Target, a DUF4375 domain-containing protein from Asticcacaulis: MIESISERLIDQRHRNRIIEEVHSLTLGIGSWGAAEYFNAFYDHMNDDEPWQNSAMTEEEWCRLNELCQLMNKACDSTPGDLTDQELIDSGWPDRIKPDAQKVLDVFLKRGRFSEEFEQEAPSYEAGQTWLSLCWKL

Starting minibinder: MEEVVEEIKKIVEEFRERGEAEIKVKPNSYSAKIGAVRIKIYRNRKGELRVALYDASNLPLLRKNGIDVLIAARDYLKELQ

Predicted complex (target, then binder):
Amino acid sequence: MIESISERLIDQRHRNRIIEEVHSLTLGIGSWGAAEYFNAFYDHMNDDEPWQNSAMTEEEWCRLNELCQLMNKACDSTPGDLTDQELIDSGWPDRIKPDAQKVLDVFLKRGRFSEEFEQEAPSYEAGQTWLSLCWKL
Amino acid sequence: MEEVVEEIKKIVEEFRERGEAEIKVKPNSYSAKIGAVRIKIYRNRKGELRVALYDASNLPLLRKNGIDVLIAARDYLKELQ
């Protein structure tokens, strides 16, 4: 059975998932560990660039794409079988953190969208509420 | 693993023929939207074959490499049919 959900609502939800993944990159290797550090990010990408998304502004897309290009460099510069410590020692998670923070700040300037109904603009307060919940991690 | 990937592609094509899916193919990836469900099959930059499957919430249902994940993705898509 195929659910009938608008393309816009799907895009709103996906933008929220991207915010969550970008936030994870601001924390270093996060809970993903080396095995999933790159995969967790690229699961949301259209290969070497972000998907087009009607819920993103051009600025948001471009800033995310800059992060994607830096991730491409990091991924290409590291072997595929690193341990967590070896990835940390490569310096790449630390290099990624500030660029991830810039992207997160750009996205959270507008905030987070509803996942239940279409909105023309996201809610700044919803973004701040979500971020405060992440603090406990 | 290649056999399961081809089974997945065949299932997705059946959805596309009914007007229920959009497919995008790149040299290293195969992506589809089937209603609210997204699937991406790609070779990551380390050369590993990976599938990402997301539900209507764009929450990942499957996150691991390997044939078990591909089989689970295939079986999920069969249930949608």

All structures and binding effects described here were predicted by computer, and none was measured.

## Mutant 1

The A56V+L80M mutant was predicted to bind about as avidly as the reference (the best design so far, here the starting one). In a binder loop, A56 had made a backbone hydrogen bond to target R13, whereas valine only grazed target I10 and R13. In the second helix, L80 had shared a backbone hydrogen bond with target M1, and methionine rested against target I2 instead. Neither swap was kept.

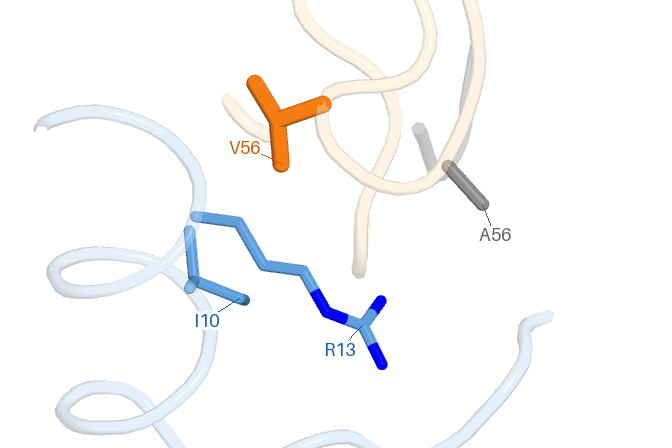
A56V beside target I10 and R13, with the old binder laid onto the new pose, the old side chain gray, the new one orange and target residues blue. These views use one predicted model apiece and draw its polar contacts as dashes; the description keeps to bonds found in a majority of the models.

## Mutant 2

Judged against the reference, R45E+K46E had a looser predicted hold. Binder R45 had lain against target Y42, N72 and C75 and formed a salt bridge with D76. Its loop neighbor K46 had reached target F38, C75, P79 and G80, hydrogen-bonding to T78 and the C75 backbone. The mutant could not be placed reliably, but glutamates would plausibly be repelled by D76 and cannot donate hydrogen bonds to backbone carbonyls. Both were dropped.

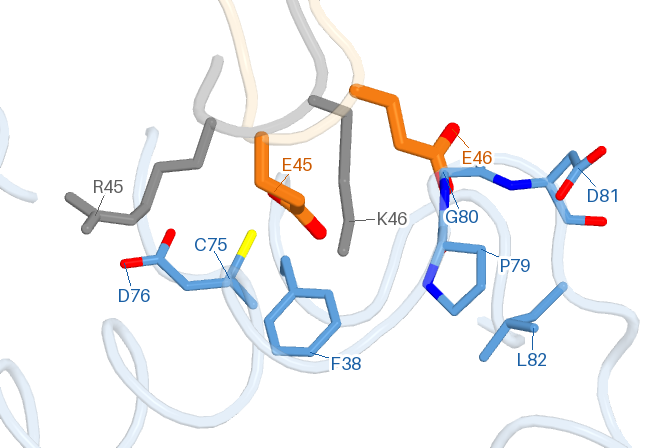
R45E+K46E laid onto the earlier design's pose, near target F38, C75, D76, P79, G80 and D81.

## Mutant 3

According to the model, Y42F likely diminished binding. Binder Y42, on the third strand, had packed against the target's own Y42 and hydrogen-bonded to target D43. No trustworthy pose emerged for the mutant. Since phenylalanine lacks only the hydroxyl, that group probably mattered as a donor to the aspartate. Tyrosine stayed.

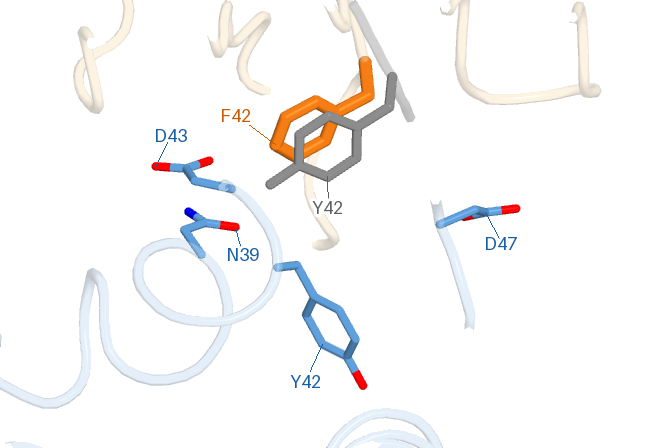
Binder Y42F with target N39, Y42, D43 and D47.

## Mutant 4

With E48Q+N65S present, the binder's hold was expected to stay about the same. E48 and N65, on the fourth and fifth strands, had only brushed target N39, and their replacements made no lasting contact. Binder P60 picked up packing on target H44. Both swapped positions looked peripheral, and the reference stood.

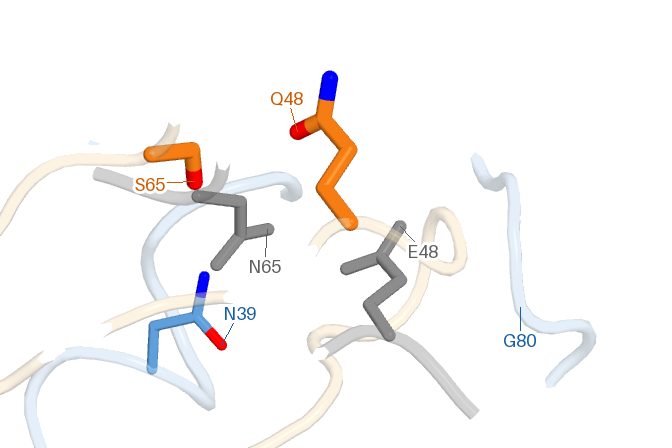
E48Q+N65S with target N39 and G80.

## Mutant 5

In the modelled complex, R45K+K64G bound far more favorably than the reference. Binder R45 had paired with target D76. K45 instead settled against target F38, C75, T78 and G80, hydrogen-bonding to T78 and to the backbone of C75, T78 and P79. It displaced binder K46 from F38 and C75. Lysine's compact ammonium group seemed well suited to this cluster of carbonyls at the end of a target helix.

Binder K26 and R38 also gained salt bridges to target D48 and E7, respectively. Position 64, on the fifth strand, had no steady target contact before or after, so R45K was the likelier cause, although it was not tested alone. This mutant became the reference.

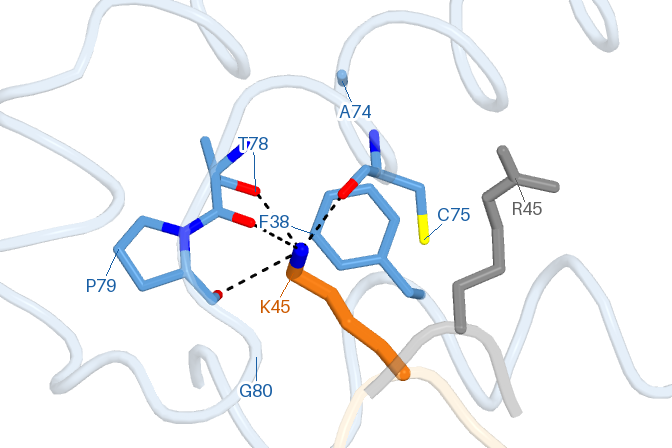
R45K among target F38, A74, C75, T78, P79 and G80, with the old binder laid onto the new pose.

## Mutant 6

For R50I+L59V, the computed call was far worse. Binder R50, on the fourth strand, had bridged target E36 and D43 and leaned on N39, while loop residue L59 had packed against target R17. The mutant's pose was too uncertain to read. Putting a hydrocarbon in place of the charge that served those carboxylates was a plausible cause, though the shorter valine might also have contributed. Both swaps were discarded.

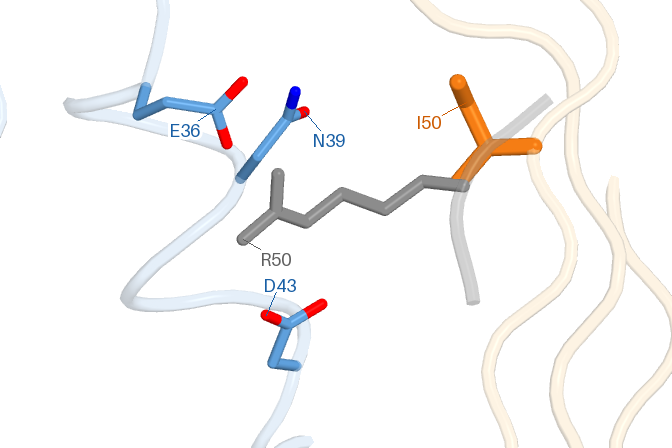
R50I with target E36, N39 and D43.

## Mutant 7

The K40G mutant was expected to bind less avidly than the reference. From the third strand, binder K40 had hydrogen-bonded to the backbone of target Y42 and M45, and glycine made no steady contact. Binder R38 traded target E7 for D11, and binder Y42 lost its packing on target D43. The swap removed a donor to backbone carbonyls and may also have made the strand more flexible. K40 was retained.

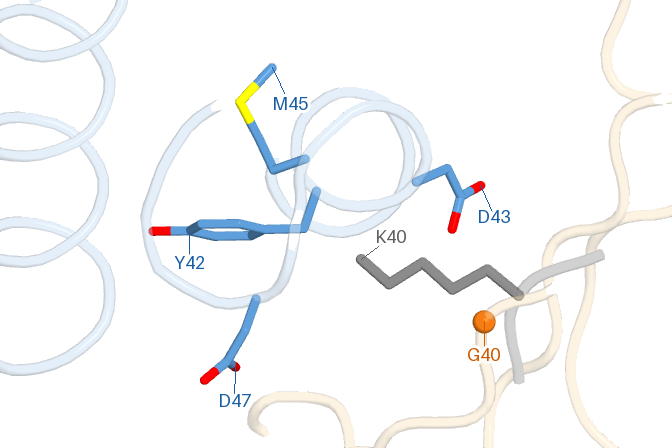
K40G with target Y42, D43, M45 and D47.

## Mutant 8

Set against the reference, A36G+K45R+A56L had a looser modelled grip. Binder G36 lost the loop contacts that alanine had made with target I5 and I10, while L56 kept the backbone bond to target R13 and added packing on I5. R45 returned to target Y42, N72, C75 and D76, giving up lysine's hydrogen bonds around T78. That fitted a preference for lysine at 45, but the other swaps could have shared the cost. None was kept.

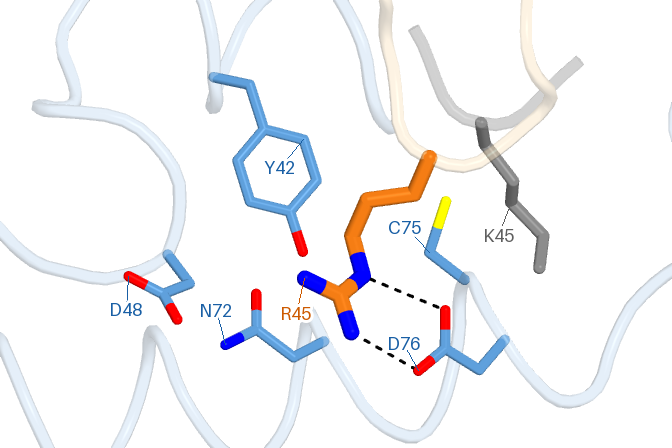
K45R near target Y42, D48, N72, C75 and D76, with the old binder laid onto the new pose.

## Mutant 9

By the model's account, K26Y+Y54L likely had little effect on binding. On the first strand, binder Y26 stayed against target N46 and D47 and hydrogen-bonded to N46, but lacked lysine's salt bridge to D48. On the fourth strand, Y54 had no steady contact in this reference, whereas leucine reached target H14. Binder N28 and K33 gained contacts with target D47 and W51, and binder R38 moved from target E7 and I10 to H14. Gains and losses may have cancelled, and the reference was unchanged.

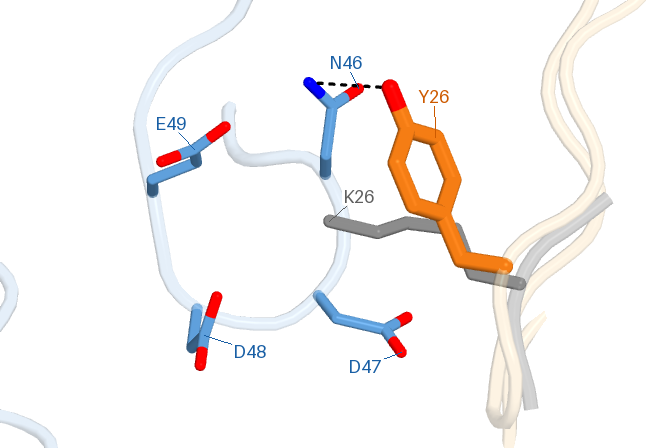
K26Y with target N46, D47, D48 and E49.

## Mutant 10

With Y42W in place, the binder's hold was predicted to loosen greatly. Binder Y42 had hydrogen-bonded to target D43 and the N39 backbone. Tryptophan packed on target N39 and Y42 but made neither bond, and binder K45 lost contact with target F38. Together with Y42F, this suggested that the site needed a precisely placed hydroxyl, which a larger ring could not replace. The swap was rejected.

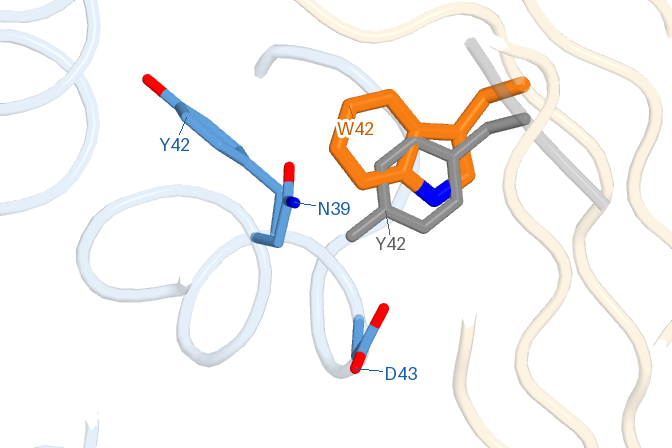
Binder Y42W with target N39, Y42 and D43.

## Mutant 11

In the computed complex, Y54F bound more favorably than the reference. Where binder Y54 had found no steady partner, phenylalanine packed against target H44. Shedding a hydroxyl that had no lasting bond to the target may have let the ring settle without the cost of burying a polar group. The same chemical change thus had opposite predicted effects at binder positions 42 and 54. Y54F entered the reference.

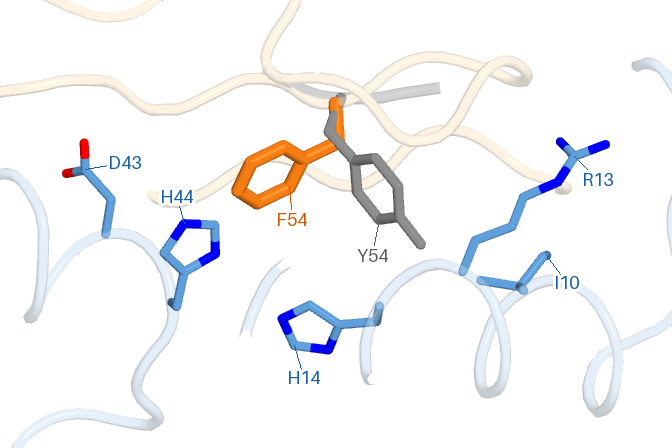
Y54F with target I10, R13, H14, D43 and H44.

## Mutant 12

The predicted call on Y42W+K46E+L59Q was far worse. Binder W42 again lacked tyrosine's hydrogen bonds to target N39 and D43. K46, which by now formed a salt bridge with target D81, gave way to a glutamate resting on G80, and binder K45 lost its bond to the target C75 backbone. Q59 packed on target R17 as leucine had. Given its earlier result alone, Y42W probably explained much of the loss. The mutant was set aside.

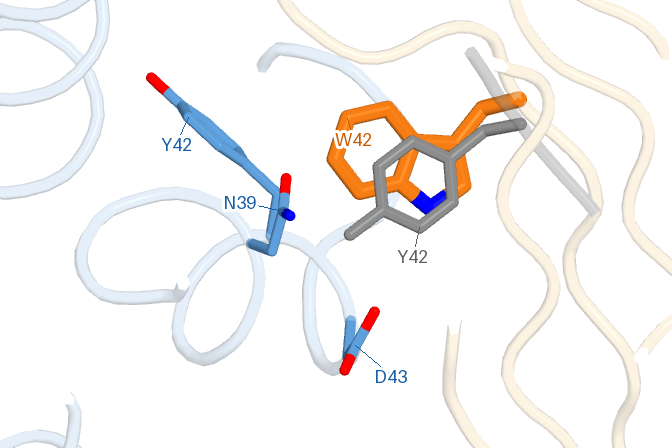
Binder Y42W, in the triple mutant, with target N39, Y42 and D43.

## Mutant 13

The K46E mutant was computed to bind less avidly than the reference. Binder E46 lay against target G80 without lysine's salt bridge to D81, and binder Y42 lost its packing on target D43. Reversing the charge beside an aspartate probably turned an attraction into a repulsion. The reference kept K46.

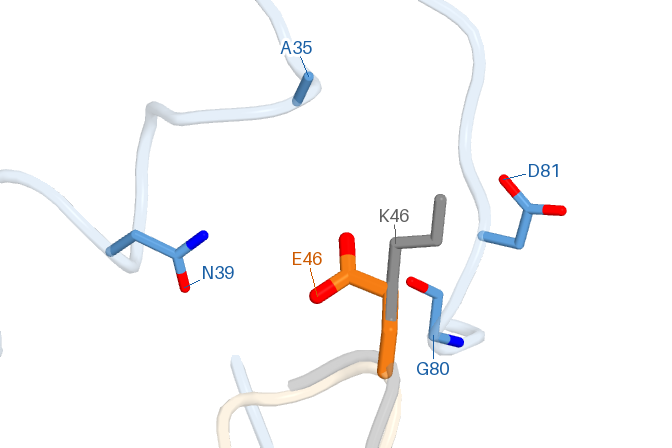
K46E with target A35, N39, G80 and D81.

## Mutant 14

Compared with the reference, N44L had a looser predicted hold. Binder N44, on the third strand, had hydrogen-bonded to target N39. Leucine spread over target F38, N39, Y42 and C75 but could not make that bond, and binder K46 lost its packing on target D81. Broader nonpolar contact apparently did not repay the lost polar one, and the swap was dropped.

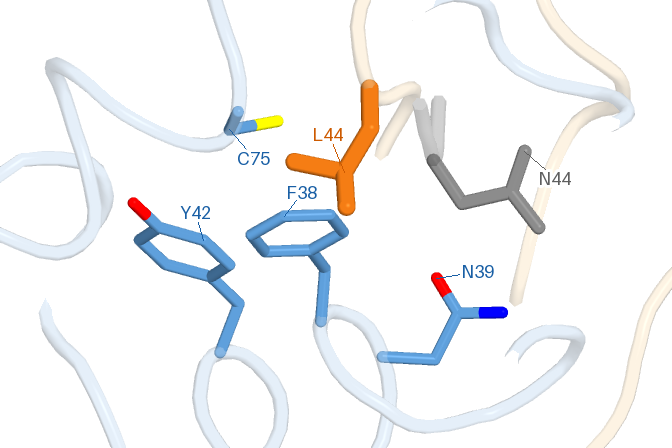
N44L with target F38, N39, Y42 and C75.

## Mutant 15

The model indicated that K46E+N58T+L59Q likely enhanced binding. In the binder loop after the fourth strand, N58 had touched target R13 and hydrogen-bonded to the I10 backbone. T58 packed on target I10, R13 and H14 and hydrogen-bonded to R17 and the R13 backbone, its methyl and hydroxyl seemingly suiting this partly polar helix face. Binder Q59 stayed on target R17, and E46 touched target D81 without a salt bridge. Binder Y42 and R63 lost packing on target D43.

Because K46E alone had been unfavorable and L59Q changed little in the contacts, N58T was the likeliest source of the gain, though it was never isolated. All three swaps were carried forward.

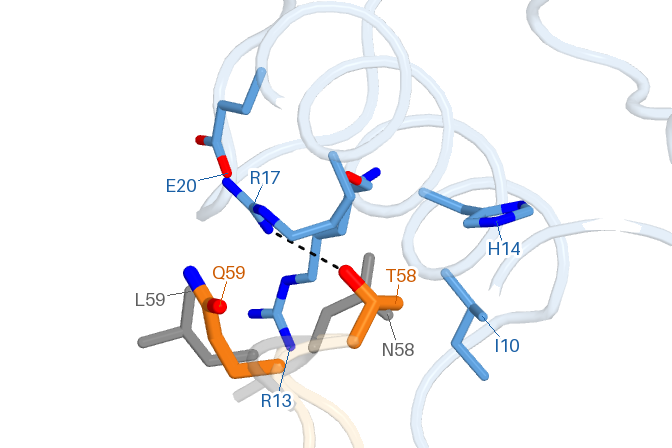
N58T+L59Q with target I10, R13, H14, R17 and E20.

## Mutant 16

With F54L present, the hold was expected to loosen sharply. Binder F54 had covered target D43 and H44, while leucine reached only H44. Binder N28 and E46 lost contacts with target D47 and D81, despite gains at binder K33 and T58. A flat ring probably filled the site better. Leucine had seemed tolerable in mutant 9, but there it came with K26Y and replaced a tyrosine that made no steady contact. F54 remained.

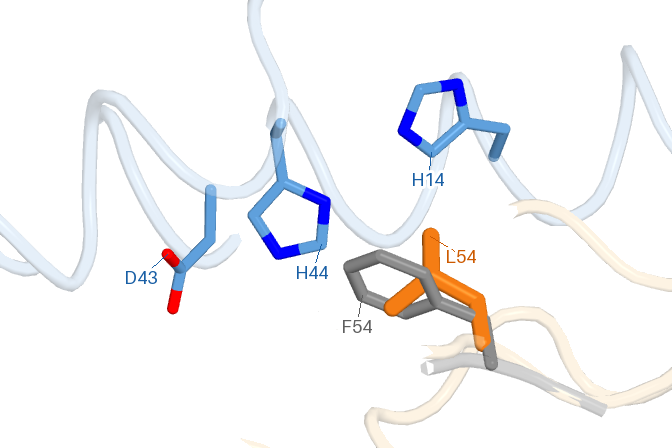
F54L with target H14, D43 and H44.

## What the target favored

Mutant 15 was the best design overall. It differed from the start by R45K+K46E+Y54F+N58T+L59Q+K64G and was predicted to bind far better, with a confidently modelled interface.

Final sequence: MEEVVEEIKKIVEEFRERGEAEIKVKPNSYSAKIGAVRIKIYRNKEGELRVALFDASTQPLLRGNGIDVLIAARDYLKELQ

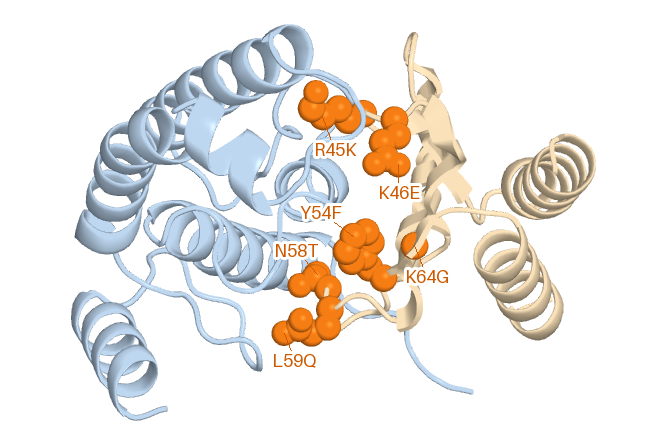
The whole final complex, with the target pale blue, the binder pale orange and side chains that differ from the start as orange spheres.

The predictions favored well-placed hydrogen-bond donors along the acidic target surface from E36 to M45. These were binder K40 for the backbone of target Y42 and M45, binder Y42 for target D43 and the N39 backbone, and probably binder R50 for target E36 and D43. Binder 44 did better as asparagine than as leucine. Nearby, the carbonyls of target C75, T78 and P79 appeared to suit lysine at binder 45 better than arginine.

The models also favored phenylalanine at binder 54, over target D43 and H44, and probably threonine at 58, against the target helix from I10 to R17. Binder 48 and 65 seemed tolerant of change.

The predictions argued against removing the hydroxyl or enlarging the ring at binder 42, stripping the charged side chains from 40 or 50, and replacing F54 with leucine. They also disfavored acids in the binder loop facing target D76 and D81. Although E46 survived in the final design, it was unfavorable when tested alone.